# A nanobody against a Streptomyces acyl carrier protein

The surface this nanobody covers on its target, an acyl carrier protein from Streptomyces, spans parts of two helices and nearby loops. It combines a small hydrophobic patch with an exposed glutamate and several arginines.

Target sequence: MASSRERLVVLLVEVFEVDEQEIVPEASLGELGIDSLGALELHANIYRRWRLALEQNDAGTEMTVGEVCRRMDVAAGQMVRP

Starting nanobody: QVQLVESGGGSVQAGGSLRLSCAASGKTSHIDIFGWFRQAPGKEREGVAALNRNDGSTYYADSVKGRFTVSLDNAKNTVYLQMNSLKPEDTALYYCAAAIVNDYPSLAEEDYDYWGQGTQVTVSA

Predicted complex (target, then binder):
């Protein structure tokens, strides 16, 4: 199973058209060119593709890649898989 | 970058069979789900079948269950739709679709990232 970071990177690059070289843990979604609507779409994609329901974050586009990964890991640890 | 090319469409009489193929090329290693969709004239596009590449699980629309079978040749990156006992209602443009980095087979078109151009299937009474 690919790590949360590996899966997130593929999603950001292929679906959100982010430059892979800019994807580092400290980068915010806004710094990657993802606006408020894009951030909502990212959370929707994470749920739809992997059933990971991330904690809501009022920061929106200021959330970092590293924090998204951390929340993905927390959500994955709480899942019951068949 | 994934490219999908469908083939195998054509005309057949009701009760007949056809086998559609969809060859995937490009960054195919990230594809987790293949899907088949169809669009009849004047109707919305609808999901027909889906296959999870990782565990082999499949999912079918009720209207095609027992008549259609989706399968995959991983070595060729080619997904197939075997269509048996065809009915005039199956007449449509059939599309192959692929979803990357996805755990769940789906018949919802919004879950798919890449689409082929479609191949026509015509079933005459």
């Amino acid at each position: 199973m690919a790590s949360s970071r590996e899966r997130l990177v593929v999603l950001l690059v292929e679906v959100f058209e982010v430059d892979e070289q800019e994807i580092v843990p400290e980068a915010s979604l806004g710094e990657l060119g993802i606006d408020s609507l894009g951030a909502l779409e990212l959370h929707a994609n994470i749920y739809r593709r992997w059933r990971l329901a991330l904690e809501q974050n009022d920061a929106g586009t200021e959330m970092t890649v590293g924090e998204v990964c951390r929340r993905m890991d927390v959500a994955a640890g709480q899942m019951v898989r068949p | 970058q994934v490219q999908l090319v469908e083939s195998g469409g054509g005309s057949v009489q009701a009760g007949g069979s056809l086998r559609l193929s969809c060859a995937a090329s490009g960054k195919t290693s990230h594809i987790d789900i293949f899907g088949w969709f169809r669009q009849a004239p004047g109707k919305e596009r609808e999901g027909v079948a889906a296959l999870n590449r990782n565990d082999g699980s499949t999912y079918y629309a009720d209207s095609v269950k027992g008549r259609f079978t989706v399968s995959l040749d991983n070595a060729k990156n080619t997904v197939y739709l075997q269509m048996n006992s065809l009915k005039p209602e199956d007449t449509a443009l059939y599309y192959c679709a692929a979803a990357i980095v996805n755990d769940y087979p789906s018949l919802a078109e919004e879950d798919y990232d890449y689409w082929g151009q479609g191949t026509q299937v015509t079933v005459s009474a």

All structures and outcomes here are computed, with no experiment behind them. Numbering runs sequentially along each chain and follows no antibody scheme.

Most starting contacts come from the binder's CDR3, where I100 through Y104 lie across target V10, E14, R49, W50 and R51. Binder D103, D111 and D113 form salt bridges with target R7, R48 and R49, respectively. Binder Q1, K27 and Y114 gather around target E14, while H30 in CDR1 rests against target V10.

Mutations are always in the binder. Each mutant is built on the running best, initially the starting nanobody, and compared with it.

## CDR3 and the target's charged residues

With E110S and D113Y, predicted binding is reduced. Binder E110 only grazes target R48, whereas D113 forms a salt bridge with target R49. The mutant cannot be placed reliably on the target. Removing two negative charges beside these arginines is a plausible cause, though the share of each mutation is unknown.

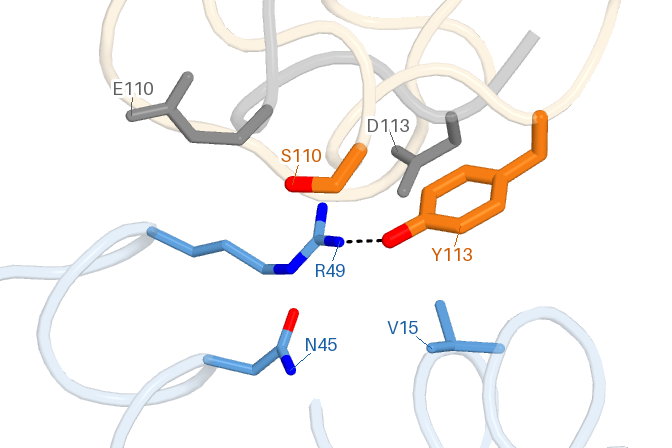
D113Y and E110S near target V15, N45 and R49, with old side chains in gray, new ones in orange and target residues in blue. Dashes in these pictures mark polar contacts in a single prediction; some don't hold up in repeat predictions, and the text doesn't count them.

The D111V and Y114F mutant is expected to be a weaker binder. Valine cannot replace D111's salt bridge with target R48, and phenylalanine lacks the hydroxyl with which Y114 can hydrogen-bond to target E14. Either loss could matter, and the mutant's modelled position is too uncertain to say more.

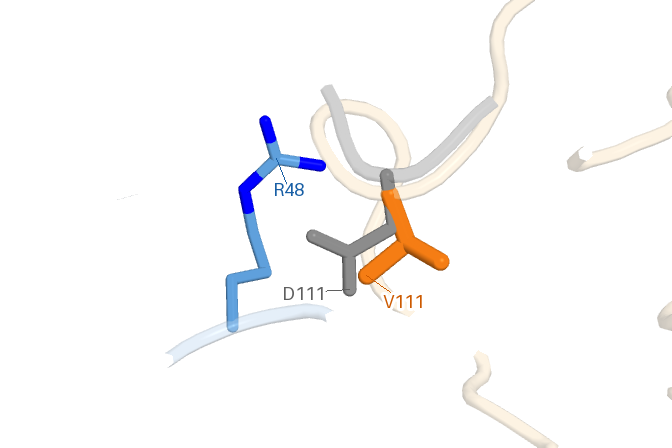
D111V beside target R48.

D103E with D111E reduces predicted binding. Both glutamates keep the salt bridges to target R7 and R48, and E103 retains the backbone hydrogen bond with target R49 while also touching W50. The contacts do not explain the decline, although longer, more flexible side chains may cost more to hold in place.

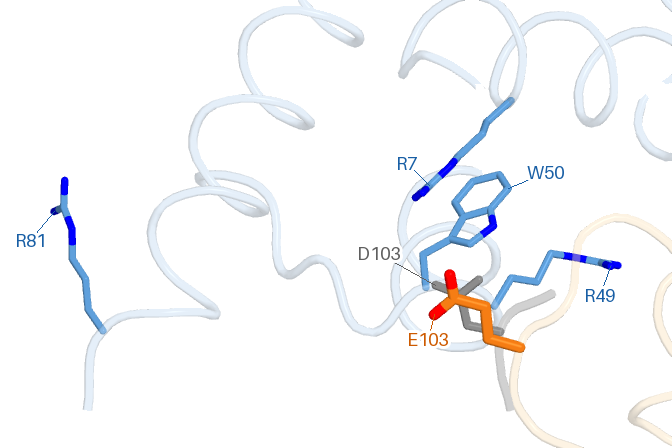
D103E among target R7, R49, W50 and R81.

## CDR3 along the target's helices

Combining I100N and Y114N leaves predicted binding sharply reduced. In the running best, I100 lies against target E14 and makes a backbone hydrogen bond to R49, while Y114 also reaches E14. Both become smaller, polar asparagines, and no dependable arrangement of the complex emerges.

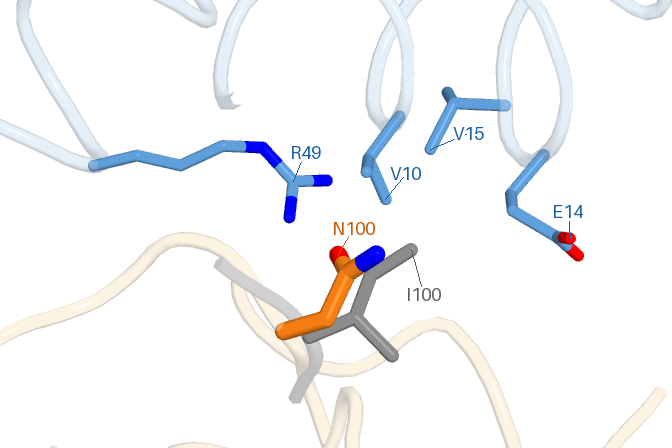
I100N laid onto the earlier design's pose, with target V10, E14, V15 and R49.

I100N alone is also expected to be a much weaker binder, again with uncertain placement. This mutation is therefore sufficient for a large loss, although it tells us nothing about Y114N. Asparagine has the same backbone groups as isoleucine, so the likely problem is the loss of a hydrophobic side chain against target E14. Even a charged residue like glutamate offers a nonpolar stem for such packing.

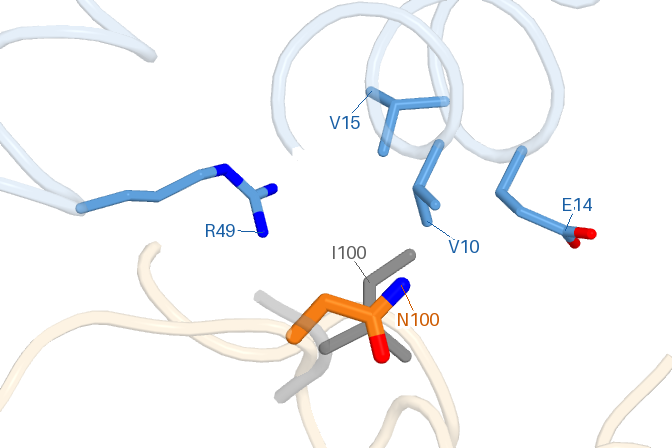
The single mutation I100N laid onto the earlier design's pose, near target V10, E14, V15 and R49.

For I100V with Y104R, predicted binding is reduced. Valine shortens the side chain facing target E14 by one carbon. Arginine replaces a ring that lies against target W50 and R51, and brings positive charge to an already positive surface. Lost packing or repulsion could be responsible, but there is no trustworthy model of the complex to consult.

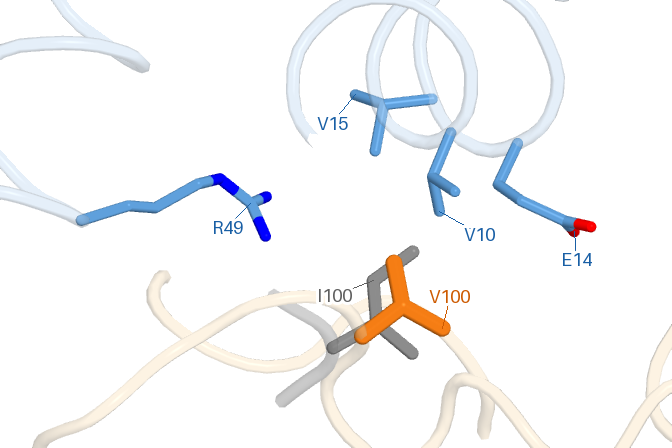
I100V with target V10, E14, V15 and R49.

V101W and D111W together cause a large drop in predicted binding. Binder V101 nestles against target V10 and W50 and makes a backbone hydrogen bond to W50. Tryptophan may be too bulky there, while at 111 it removes the charge that pairs with target R48. The mutant's position is unresolved, and the starting nanobody remains the running best.

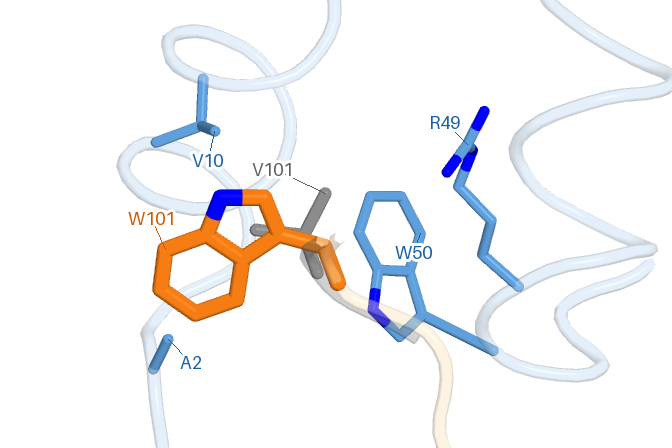
V101W among target A2, V10, R49 and W50.

## Binder positions 99 to 105

With P105L, predicted binding is improved. Neither proline nor leucine makes a lasting contact with the target, so contacts do not account for the gain. Proline restricts the backbone, and replacing it may help neighboring Y104 and the rest of CDR3 settle. P105L is carried forward in the running best.

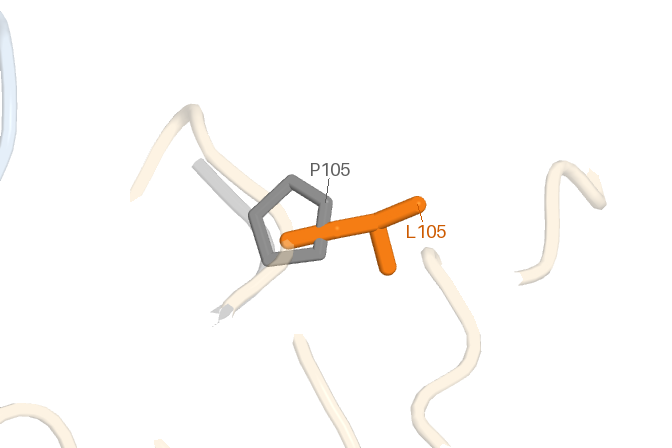
P105L, with no target residue close enough to be drawn.

D103W is expected to make a weaker binder. Aspartate forms a salt bridge with target R7 and, in this background, touches W50. Tryptophan gives up the bridge, lies against target M1, R7 and W50, and preserves the backbone hydrogen bond with R49. Here the added packing apparently fails to repay the lost charge pair.

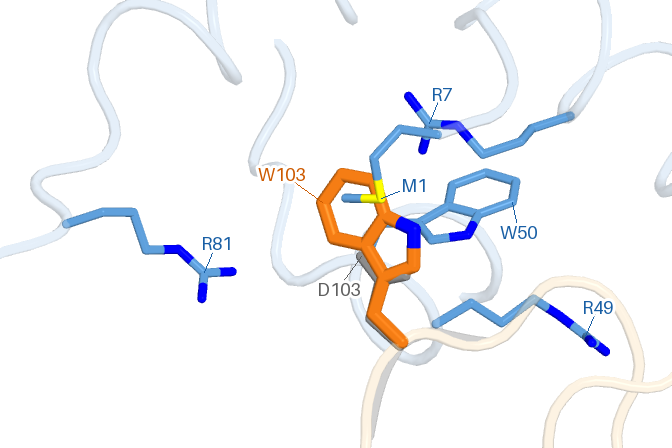
D103W with target M1, R7, R49, W50 and R81.

Pairing A99I with D103W improves predicted binding. W103 makes the same contacts as in the previous mutant. Binder A99 has no steady contact with the target, whereas I99 just brushes R49, and binder D111 gains a backbone hydrogen bond to target R48.

Since D103W alone is unfavorable, A99I makes the difference, perhaps by supporting a loop shape that suits the tryptophan. A99I is never tried alone, so we cannot tell whether it needs W103. Both mutations join the running best.

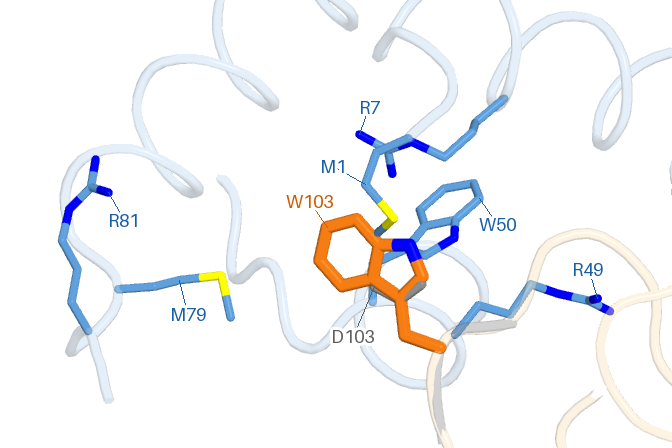
D103W in the double mutant, among target M1, R7, R49, W50, M79 and R81.

## CDR1 and the flanks of CDR3

S29F with N102S leaves predicted binding essentially unchanged. Position 29 in CDR1 makes no stable target contact with either side chain. S102 stays against target R49, as asparagine does, and adds a hydrogen bond to its backbone, but binder W103 loses touch with target M1. These differences may cancel or simply be minor, and neither mutation is kept.

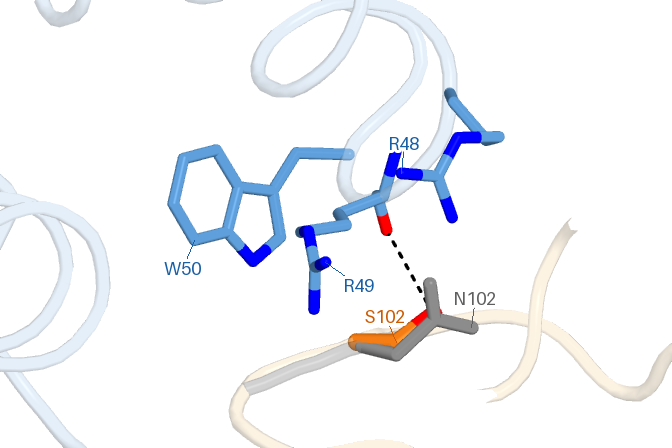
N102S beside target R48, R49 and W50.

The Y104Q and D111S mutant is expected to be a far weaker binder. Binder Y104 now spans target R49, W50 and R51, while D111 holds target R48 through packing, a salt bridge and a backbone hydrogen bond. Losing the ring and the charge together probably loosens two anchors, and the nanobody can no longer be positioned with confidence.

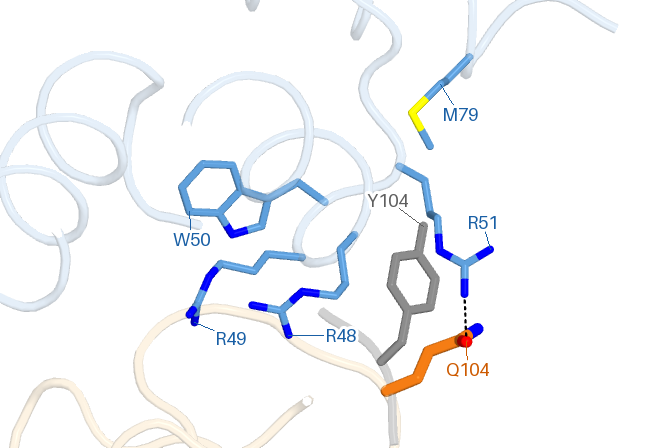
Y104Q with target R48, R49, W50, R51 and M79.

Under A108E, predicted binding stays about the same. Neither side chain at this CDR3 position engages the target consistently, which suggests that an extra negative charge does little without a partner. The running best stays as it is.

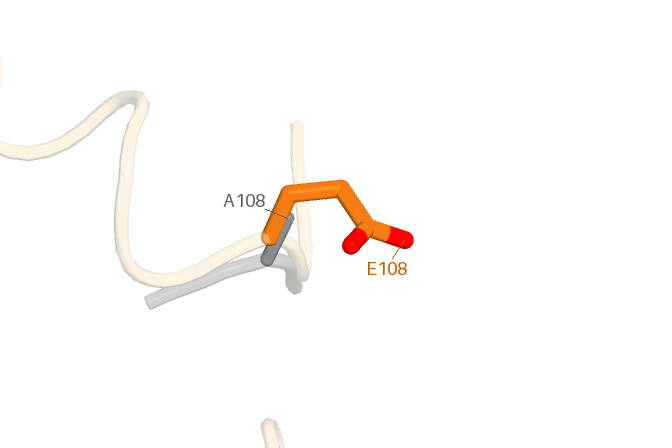
A108E, with no target residue near enough to appear.

H30T with A108E is expected to be a stronger binder. Threonine keeps histidine's contact with target V10, and binder K27 now lies against target E14 as well as forming its salt bridge. E108 still has no steady partner. Because A108E alone is neutral, H30T is the likely source of the gain, perhaps because a smaller side chain lets CDR1 sit closer. Both mutations enter the running best.

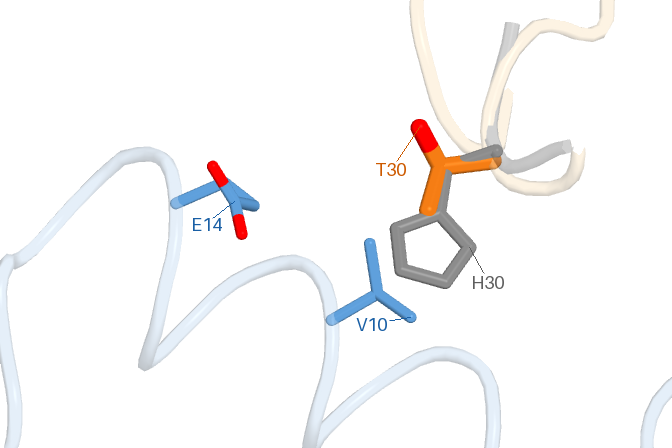
H30T next to target V10 and E14.

## The loop over target R49 and W50

With V101I, predicted binding is reduced. Isoleucine keeps valine's contacts with target V10 and W50, including the backbone hydrogen bond, and also reaches target L11. An added contact need not help: if valine already fills the available space, one more carbon could push the loop out of its preferred position.

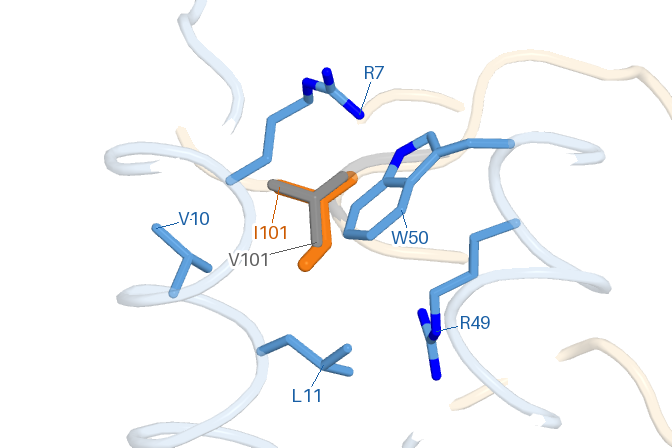
V101I among target R7, V10, L11, R49 and W50.

N102Q with Y104I greatly reduces predicted binding. Q102 remains against target R49 and adds a hydrogen bond to R48. However, where Y104 covers target R49, W50, R51 and P82, isoleucine reaches only R51. The lost aromatic surface is the likelier explanation, since a flat ring suits both tryptophan and arginine neighbors, but the two mutations are not separated.

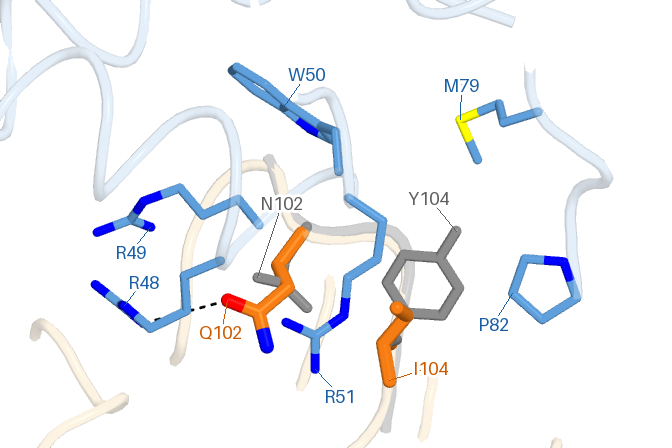
Y104I and N102Q with target R48, R49, W50, R51, M79 and P82.

V101Q and N102R are expected to give a much weaker binder. Glutamine puts a polar group where valine meets hydrophobic target V10 and W50. Arginine puts positive charge where asparagine meets target R49. Both look like chemical mismatches, though the mutant's uncertain placement leaves this as inference.

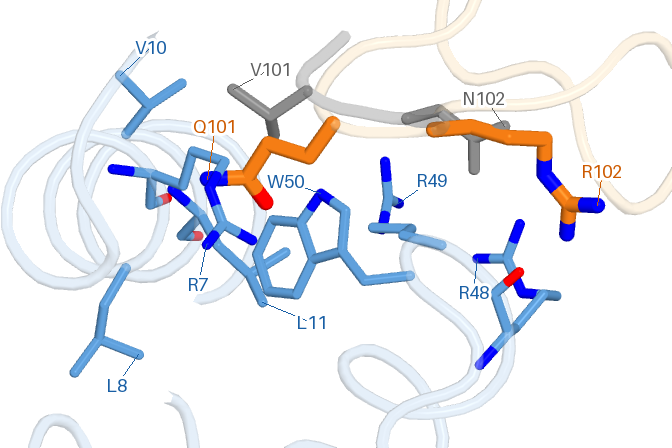
V101Q and N102R laid onto the earlier design's pose, near target R7, L8, V10, L11, R48, R49 and W50.

For V101D with Y104E, predicted binding falls steeply. Acids replace both the valine against target V10 and W50 and the tyrosine spread over target R49, W50, R51 and P82, and no reliable complex results. Despite the nearby arginines, the cost of burying charge and losing nonpolar packing probably outweighs any attraction.

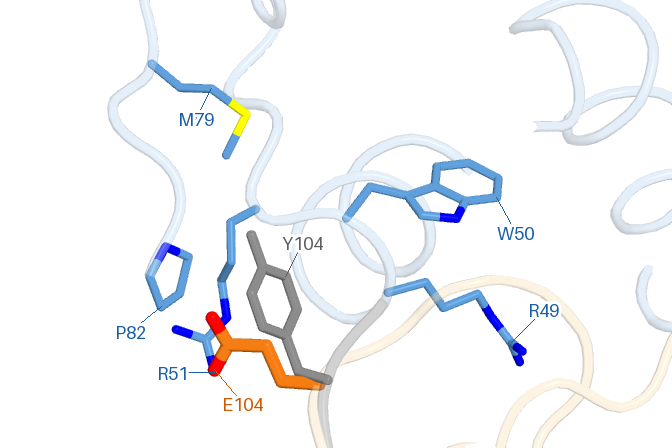
Y104E laid onto the earlier design's pose, with target R49, W50, R51, M79 and P82.

## The assembled interface

The best design overall carries H30T, A99I, D103W, P105L and A108E. Its predicted binding is greatly improved over the start, and its interface is modelled with confidence. Binder W103 here lies against target M1, R7, W50, M79 and R81.

Final nanobody: QVQLVESGGGSVQAGGSLRLSCAASGKTSTIDIFGWFRQAPGKEREGVAALNRNDGSTYYADSVKGRFTVSLDNAKNTVYLQMNSLKPEDTALYYCAAIIVNWYLSLEEEDYDYWGQGTQVTVSA

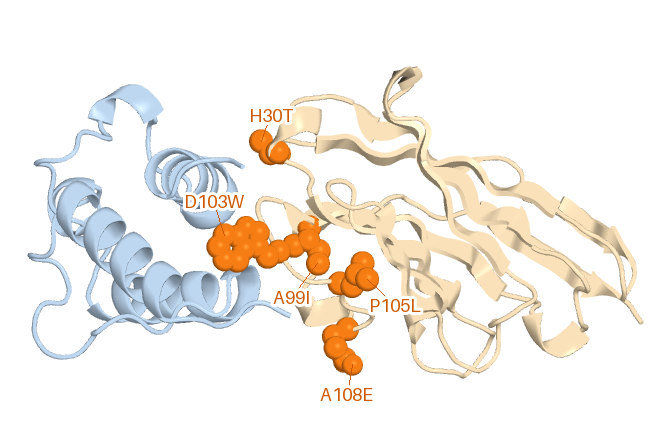
The whole final complex, with the target in pale blue, the binder in pale orange and side chains that differ from the start as orange spheres.

## What this target wants from a binder

The predictions favor a closely fitted, largely hydrophobic CDR3 core, with backbone hydrogen bonds to target R49 and W50. Single mutations support isoleucine over asparagine at binder 100, against target E14, and valine over isoleucine at 101, against target V10 and W50. Paired mutations point to keeping the ring of Y104 and a small, neutral polar residue at 102. Tryptophan at 103 is favored only in the company of I99.

Around this core, the favored designs keep binder D111 and D113 opposite target R48 and R49, and binder K27 and Y114 as partners for target E14, although none is tested alone. They also have a compact threonine at 30 beside target V10, and leucine at 105, whose benefit appears indirect.

The predictions argue against extra bulk at 101, polar or charged replacements at 100, 101 and 104, and removing or lengthening the aspartate at 111. Much of that evidence comes from double mutants, so it is firmest for the choices at 100 and 101 that single mutations isolate.